Fitting a nanobody to a pentapeptide repeat protein

A leucine near the N-terminus of the target stood out in this site, with side chains from two nanobody loops and the framework gathered around it. The target was a pentapeptide repeat-containing protein from Burkholderia pseudomallei, possibly just one domain of it. All structures and binding effects here are computed estimates that only experiments could confirm.

Target sequence: MSDLVHTALAALADTRTLTGIDLSDADLSGRDLSGCTFERVSLRGANLSAAQLDATRWLHCDLTGARLDGATR

Starting nanobody: QVQLVESGGGLVQAGGSLRLSCAASGSVDIIVVVGWYRQAPGKERELVAAIIIATGTTYYADSVKGRFTISRDNAKNTVYLQMNSLKPEDTAVYYCAALLMFDPDDYWGQGTQVTVSS

Backbone model:
């Protein structure tokens, strides 16, 4: 994951929205993403195991093959 | 399909200021984040500042906080790095890079040299 992708993810605490980012195969395990909106985000093969996803919105996202073991909803 | 052209580099005395510009062309609507990196001789390239284009949210490396300011002009598709209180250790090639929608690879400009003399 590039530094710019990390910057976008770290900024979610303020922006609450992520748009147009390719997070395919990204390791997001255990991350707190609660209350965030994801628009046009690719998460193909991404690891969302144990992530906190409460109150998230997912608009036109691709979750094909993503791992969600133990993620909250 | 995005080109980035940096400008504004040069030679400056310690304590001086420079403003770098990163002009984007092509498919500019799909730019999500723009960052300024620098690479000094014999060192790894490091991210010094970044801006989320849609929101204006910024990031700064600790080494430049309070001295550098990243900003955007969306009408000109240009991102700026205002560098104040320059030190000899800021000497590097500065690169503009962009994260695009739906592309896992960052896009890079050619770089601009900044040299800070004592």

Numbering runs sequentially along each chain, with no antibody scheme. The target's L4 sat in a helix and met binder residues V33, Y37, L99 and D106, while CDR2 lay farther along, against target A8, A11 and T15. CDR3 also followed the target loop from G20 to D22. Each trial applied one or two replacements to the running best, initially the starting nanobody, and was ranked against it. Replacements always refer to the binder.

Trial 1 combined Y59F in CDR2 with P104K in CDR3. Y59 had only grazed target T7, and P104 had rested against target D22. The variant ranked about the same and was not kept. F59, lacking the hydroxyl, settled against target T7, A10 and A11, and K104 stayed on D22. The broader contact with the helix brought no net predicted gain in this pairing.

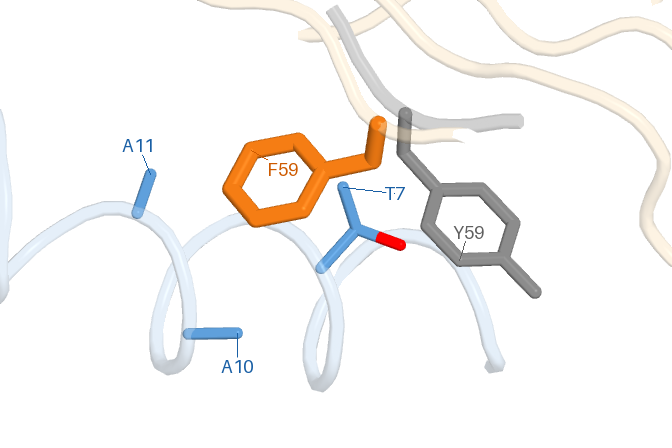
Y59F, with the old side chain in gray, the new one in orange and target T7, A10 and A11 in blue. These views use one predicted model apiece and draw its polar contacts as dashes; the discussion ignores those that don't recur across predictions.

Trial 2 made T55S in CDR2 and F102Y in CDR3. T55 had leaned on target T15, while F102 had lain against target G20 and R40 and formed a backbone-to-backbone hydrogen bond with G20. This design ranked better and became the running best. S55 only brushed T15, and Y102 preserved the phenylalanine's contacts. A ring with a polar tip may suit the neighboring arginine, but the contacts did not show which replacement helped.

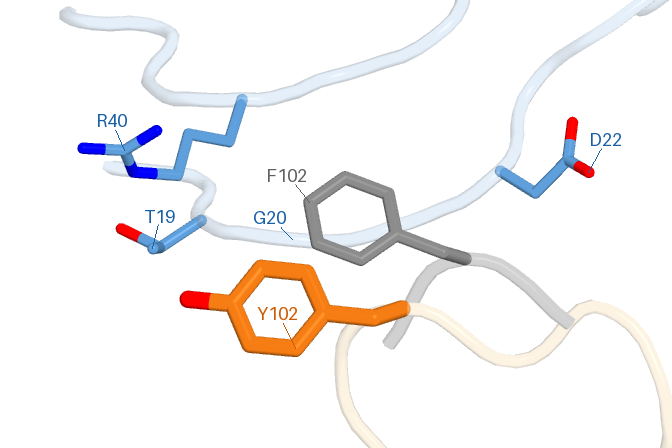
F102Y beside target T19, G20, D22 and R40.

Trial 3 tried V33F in CDR1 and D106G in CDR3. V33 had sat against target L4 and T7, and D106 had touched L4 while hydrogen bonding to target S2. The pair ranked worse, and the nanobody could not be placed reliably. A phenyl ring might have crowded the helix, and glycine had no side chain to offer S2, so either could have been responsible.

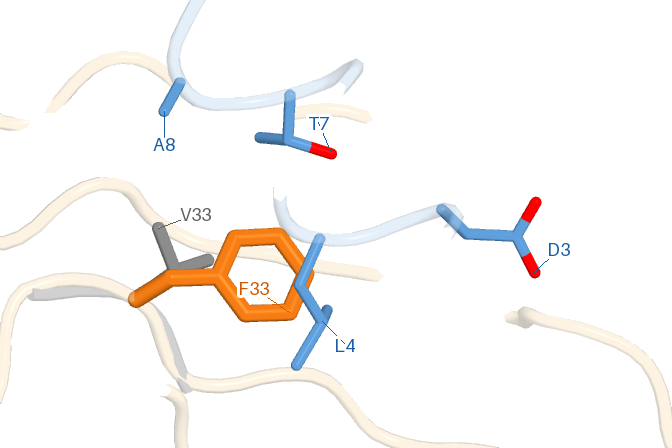
V33F laid onto the earlier design's pose, with target D3, L4, T7 and A8.

Both replacements in trial 4, S55R and T57A, fell in CDR2, where S55 had lightly touched target T15 and T57 had rested on target A11. The result ranked far worse. With no dependable pose to inspect, the cause remained a guess: arginine may have been too long for its spot, or alanine too short to cover A11.

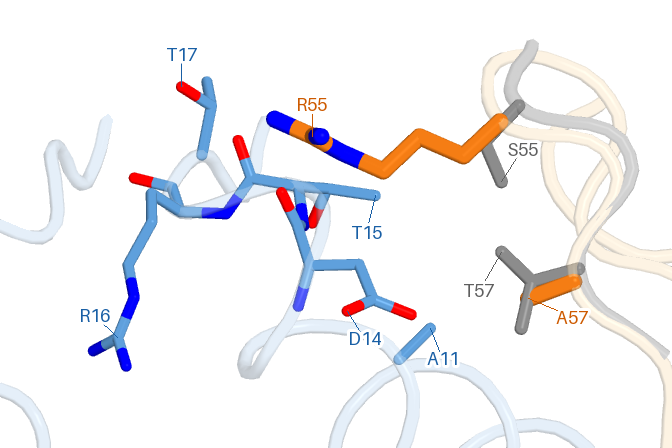
S55R and T57A overlaid on the earlier pose, near target A11, D14, T15, R16 and T17.

Trial 5 paired Y59F with D106P. Y59 had been at the margin of target T7, and D106 had contacted target S2 and L4. It ranked worse than the running best, and its binding geometry was uncertain. Since Y59F had appeared in a neutral pair, suspicion leaned toward the proline, which restricts the backbone and cannot reproduce aspartate's side-chain hydrogen bonding.

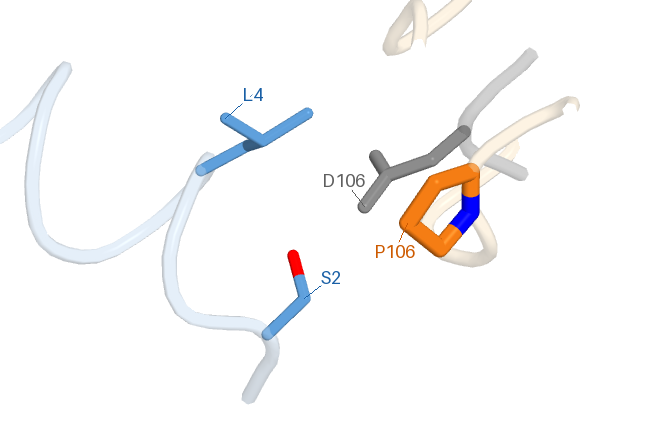
D106P next to target S2 and L4.

Trial 6 introduced G35S in CDR1 and S55E in CDR2, at positions that had just reached target L4 and T15, respectively. This variant ranked far worse and yielded no trustworthy complex. Glycine's lack of a side chain may have left needed room beside L4, and glutamate may have been unwelcome near the target's acidic D14. The two effects could not be separated.

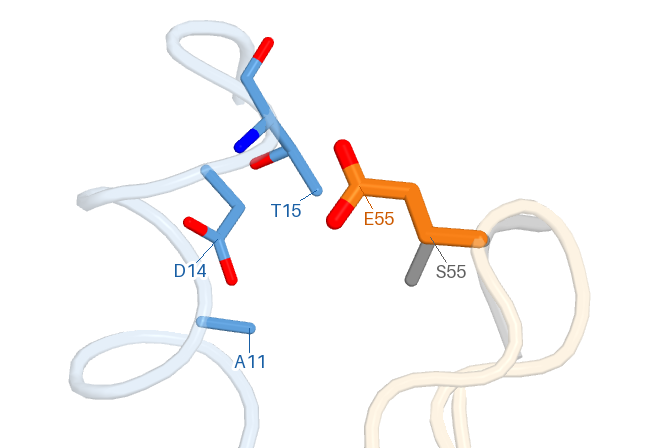
S55E superimposed on the earlier pose, with target A11, D14 and T15.

Trial 7 made the single replacement L99F in CDR3, where the leucine had nestled against target L4 and V5. On its own it ranked far worse. No clear pose emerged. Both side chains are hydrophobic, so shape was the likely problem, with a flat, rigid ring unable to occupy the space of a branched leucine.

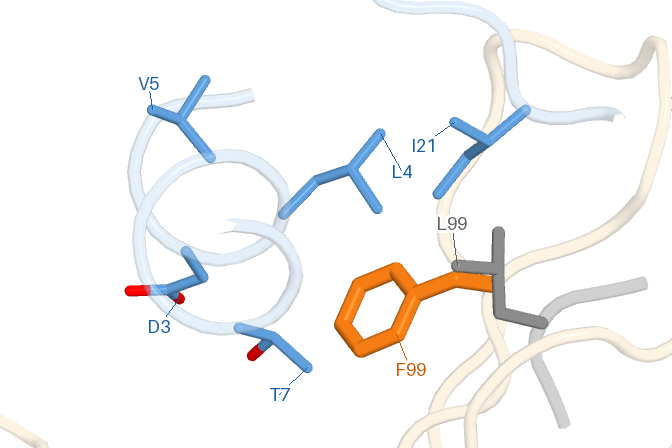
L99F among target D3, L4, V5, T7 and I21.

In trial 8, G35F in CDR1 accompanied M101Q in CDR3. G35 had skimmed target L4, and M101 had covered target G20. Together they ranked far worse, leaving the nanobody's placement unresolved. A ring at position 35 could have obstructed the helix, while the more polar glutamine could have made a poorer cover for G20.

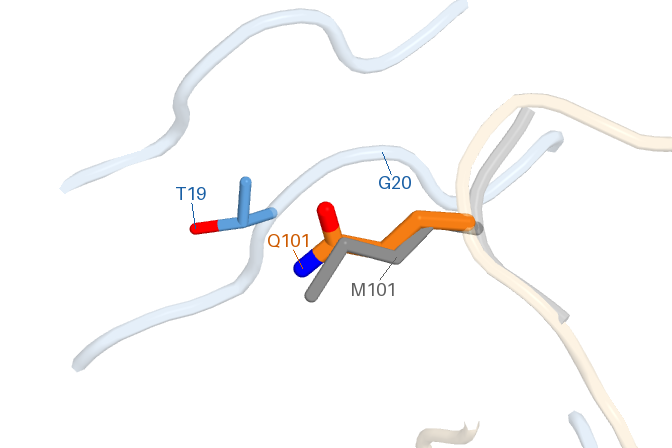
M101Q laid onto the earlier pose, beside target T19 and G20.

Trial 9 tested A50S in CDR2 with P104I in CDR3. A50 had made faint contact with target L4 and T7, and P104 had lain on target D22. The design ranked worse, and its contacts could not be read with confidence. Possible costs included a hydroxyl beside the nonpolar L4 and the loss of proline's restraint on the loop.

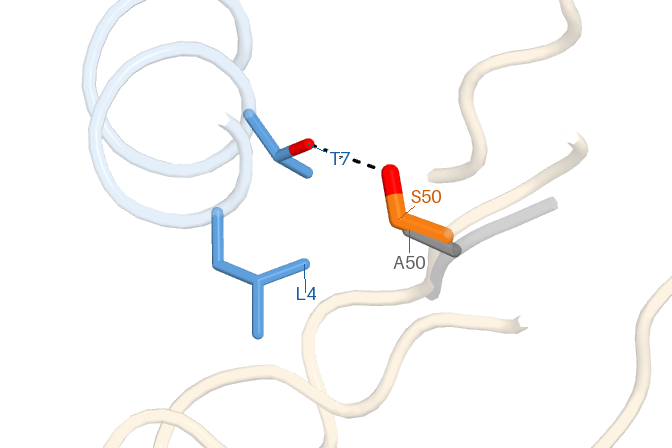
A50S near target L4 and T7.

Trial 10 changed only that proline against target D22, through P104F. The variant ranked far worse and had no convincing pose. Here the loss belonged to position 104, plausibly because a large, nonpolar ring made a poor neighbor for an aspartate that favors water or polar partners.

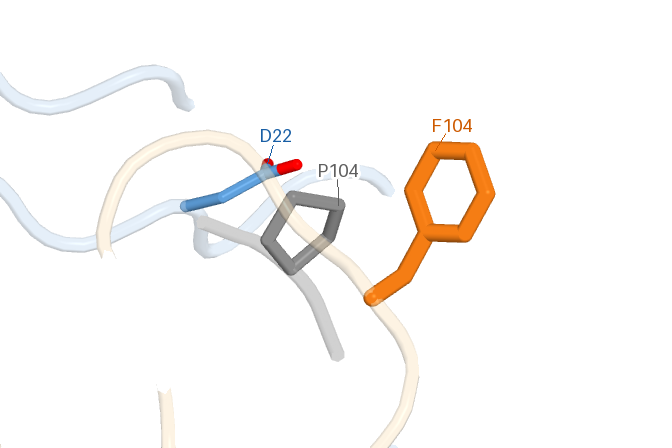
P104F beside target D22.

Trial 11 reversed a charge in CDR3 with D103R. The aspartate had held no steady contact with the target. This design ranked far better and took over as the running best. R103 only grazed target D22, while binder M101 gained contact with target T19 and binder D106 stopped packing against target L4. Exchanging a negative charge for a positive one near D22 probably improved the electrostatics, which can act without close contact. A small adjustment of the loop may also have contributed.

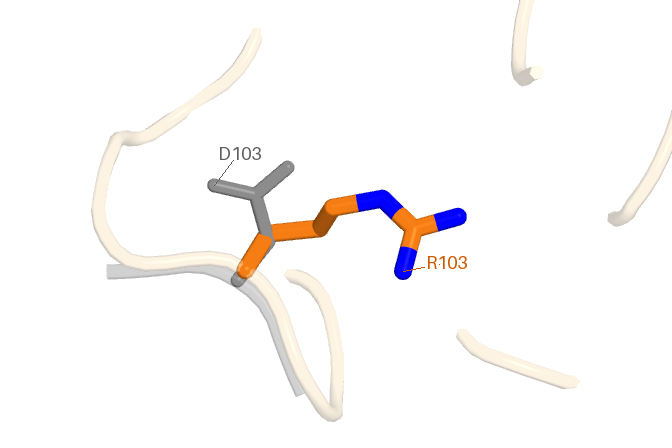
D103R, with no target residue close enough to be drawn.

Trial 12 brought together T57I in CDR2 and P104K in CDR3. By then T57 lay loosely against target A11, D14 and T15, and P104 scarcely reached target D22. The pair ranked better, and both were carried forward. I57 sat more closely on A11 and D14, while K104 lightly touched D22 and target S24. Isoleucine may have covered the helix more fully, and lysine added positive charge near an acidic loop. Neither was tested alone, and P104K had earlier been part of a neutral pair.

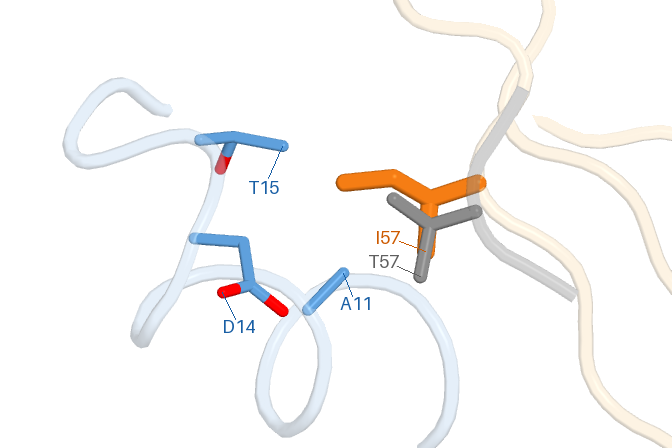
T57I with target A11, D14 and T15.

Trial 13 enlarged two hydrophobic residues through V32L in CDR1 and L99W in CDR3. Both had pressed on target I21, and L99 also on target L4 and V5. The combination ranked far worse, with no reliable arrangement of the two proteins. Crowding by tryptophan would agree with the L99F result, although V32L may have shared the blame.

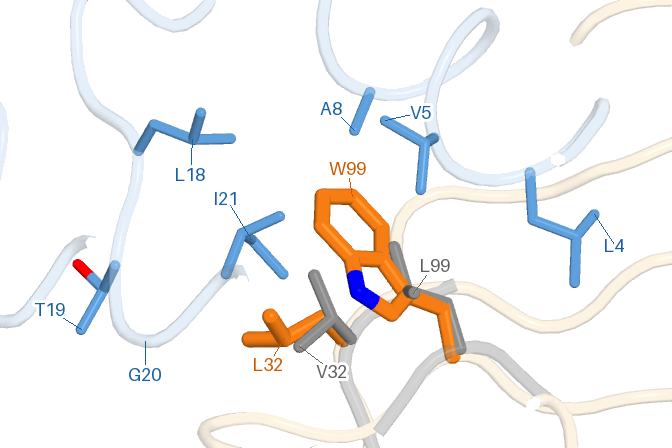
L99W and V32L overlaid on the earlier pose, with target L4, V5, A8, L18, T19, G20 and I21.

Trial 14 used G35V in CDR1 and K104H in CDR3. The glycine had bordered target L4, and the lysine had brushed target D22 and S24. It ranked far worse and could not be positioned with confidence. Valine may have taken up room needed by L4, and histidine, mostly uncharged at neutral pH, would have given up lysine's charge.

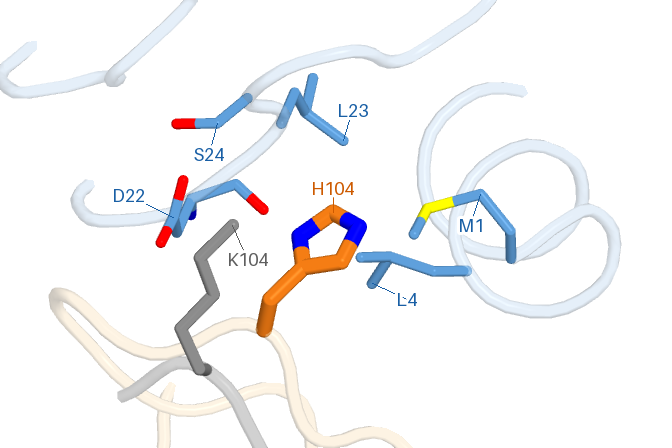
K104H with target M1, L4, D22, L23 and S24.

Trial 15 made S55I in CDR2 and D106T in CDR3. S55 had been in slight contact with target T15, and D106 had hydrogen bonded to target S2. The variant ranked far worse. I55 rested on T15, but T106 merely skimmed S2 and L4, without the hydrogen bond. Binder Y59 gained packing on target T7, and binder K104 formed a salt bridge with target D25. Meanwhile, binder I52 lost target T7 and A11, and binder L99 lost target I21. The new contacts apparently did not repay what was lost.

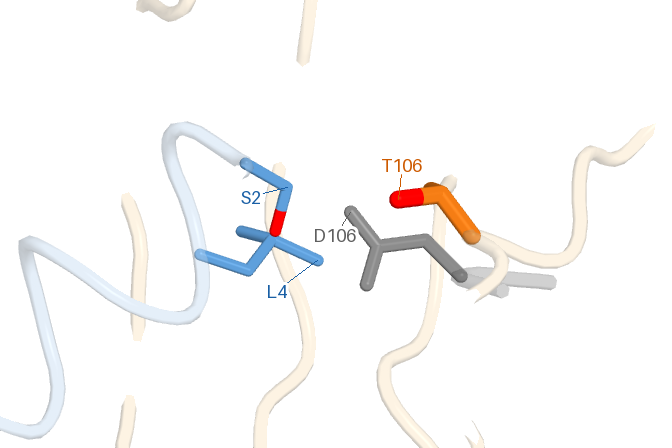
D106T beside target S2 and L4.

Trial 16 replaced the hydrogen-bonding partner of target S2 by itself, with D106Y. That ranked far worse, and no credible pose was found. Along with the glycine, proline and threonine variants, it suggested that a short carboxylate suited this spot at the start of the helix.

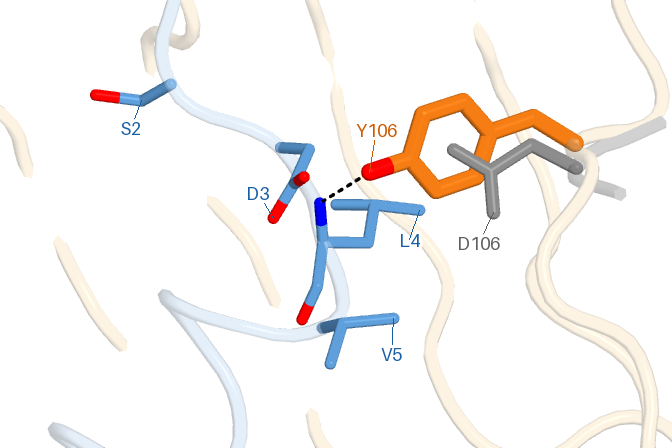
D106Y near target S2, D3, L4 and V5.

Trial 17 altered CDR3 with L100F and Y102L. L100 had glanced off target G20, while Y102 had lain on G20, bonded to its backbone and, by this stage, hydrogen bonded to target R40. The design ranked far worse. F100 remained peripheral, and L102 kept the G20 interactions but lost the bond to R40. Elsewhere, binder I52 gained target A8, and binder K104 packed against target S24 and bonded to its backbone, but binder L47 and L99 lost target D3 and I21, respectively. Losing the tyrosine's link to R40 was a plausible cause, though not an isolated one.

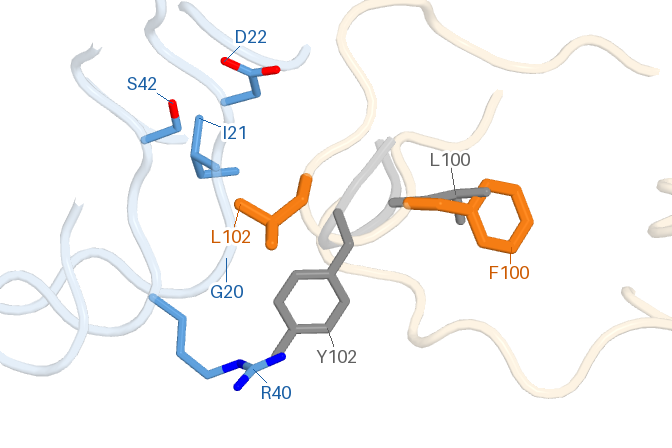
Y102L and L100F with target G20, I21, D22, R40 and S42.

Trial 18 tested K104Y alone, where lysine had made light contact with target D22 and S24. It ranked far worse, even though Y104 lay more firmly on D22 and binder D106 regained target L4. As with phenylalanine at this position, an aromatic ring seemed a poor match for the acidic loop, and the lost positive charge may have outweighed the closer fit.

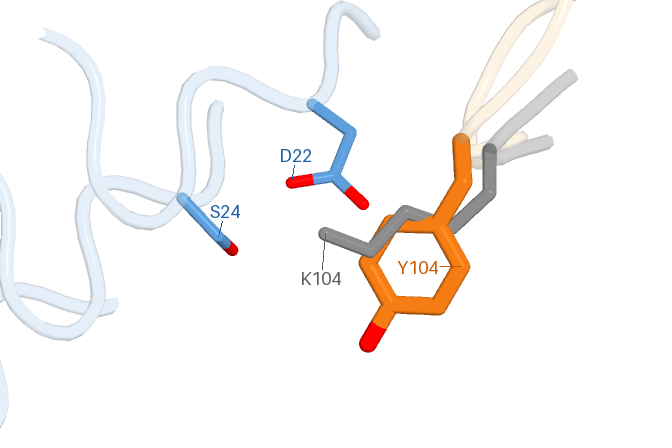
K104Y next to target D22 and S24.

Trial 19 combined S55Y in CDR2 with L99M in CDR3. S55 had just touched target T15, and L99 had fitted against target L4, V5 and I21. The pair ranked far worse and gave no well-defined complex. Tyrosine may have been too bulky near T15, or flexible methionine may have filled the hydrophobic patch less well than leucine.

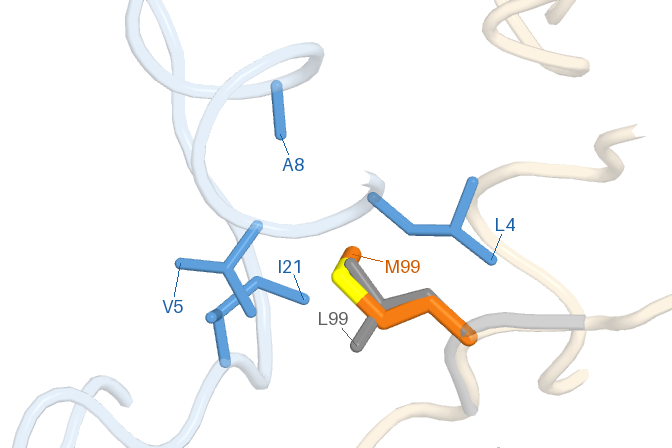
L99M laid onto the earlier pose, with target L4, V5, A8 and I21.

The best design overall came from trial 12 and carried T55S, T57I, F102Y, D103R and P104K. It ranked far better than the starting nanobody, and its interface was predicted with moderate confidence.

Final nanobody: QVQLVESGGGLVQAGGSLRLSCAASGSVDIIVVVGWYRQAPGKERELVAAIIIASGITYYADSVKGRFTISRDNAKNTVYLQMNSLKPEDTAVYYCAALLMYRKDDYWGQGTQVTVSS

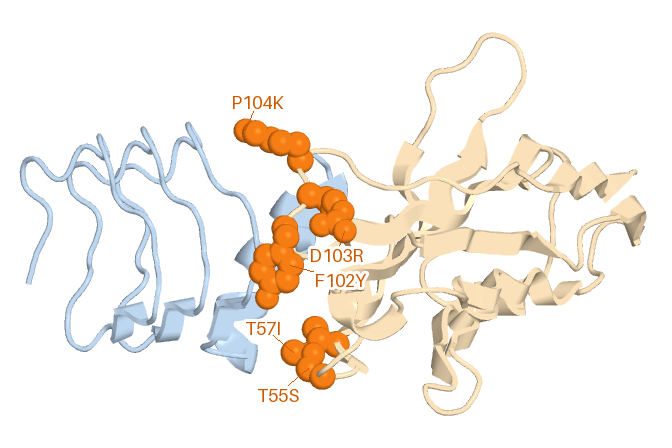
The whole final complex, with the target in pale blue, the binder in pale orange and the side chains that differ from the start as orange spheres.

Against this target, the predictions favored a closely fitted, mostly hydrophobic surface along the helix. Binder V33 and framework residues Y37 and L47 together covered target D3, L4 and T7, while I52 and I57 continued over target T7, A11 and D14. Binder V32 met target I21, and leucine at 99 linked that residue to target L4 and V5. At the start of the helix, the preferred partner for target S2 was an aspartate at 106.

Along the target loop, the predictions favored binder M101 over T19 and G20, and a tyrosine at 102 that bonded to both the G20 backbone and R40. They also favored positive charge near target D22, most clearly arginine at 103 and, less certainly, lysine at 104. The clearest things to avoid were aromatic rings at binder positions 99, 104 and 106, each of which ranked far worse as a single replacement. Keeping glycine at 35 and a small residue at 55 also looked prudent, though that evidence came entirely from paired replacements.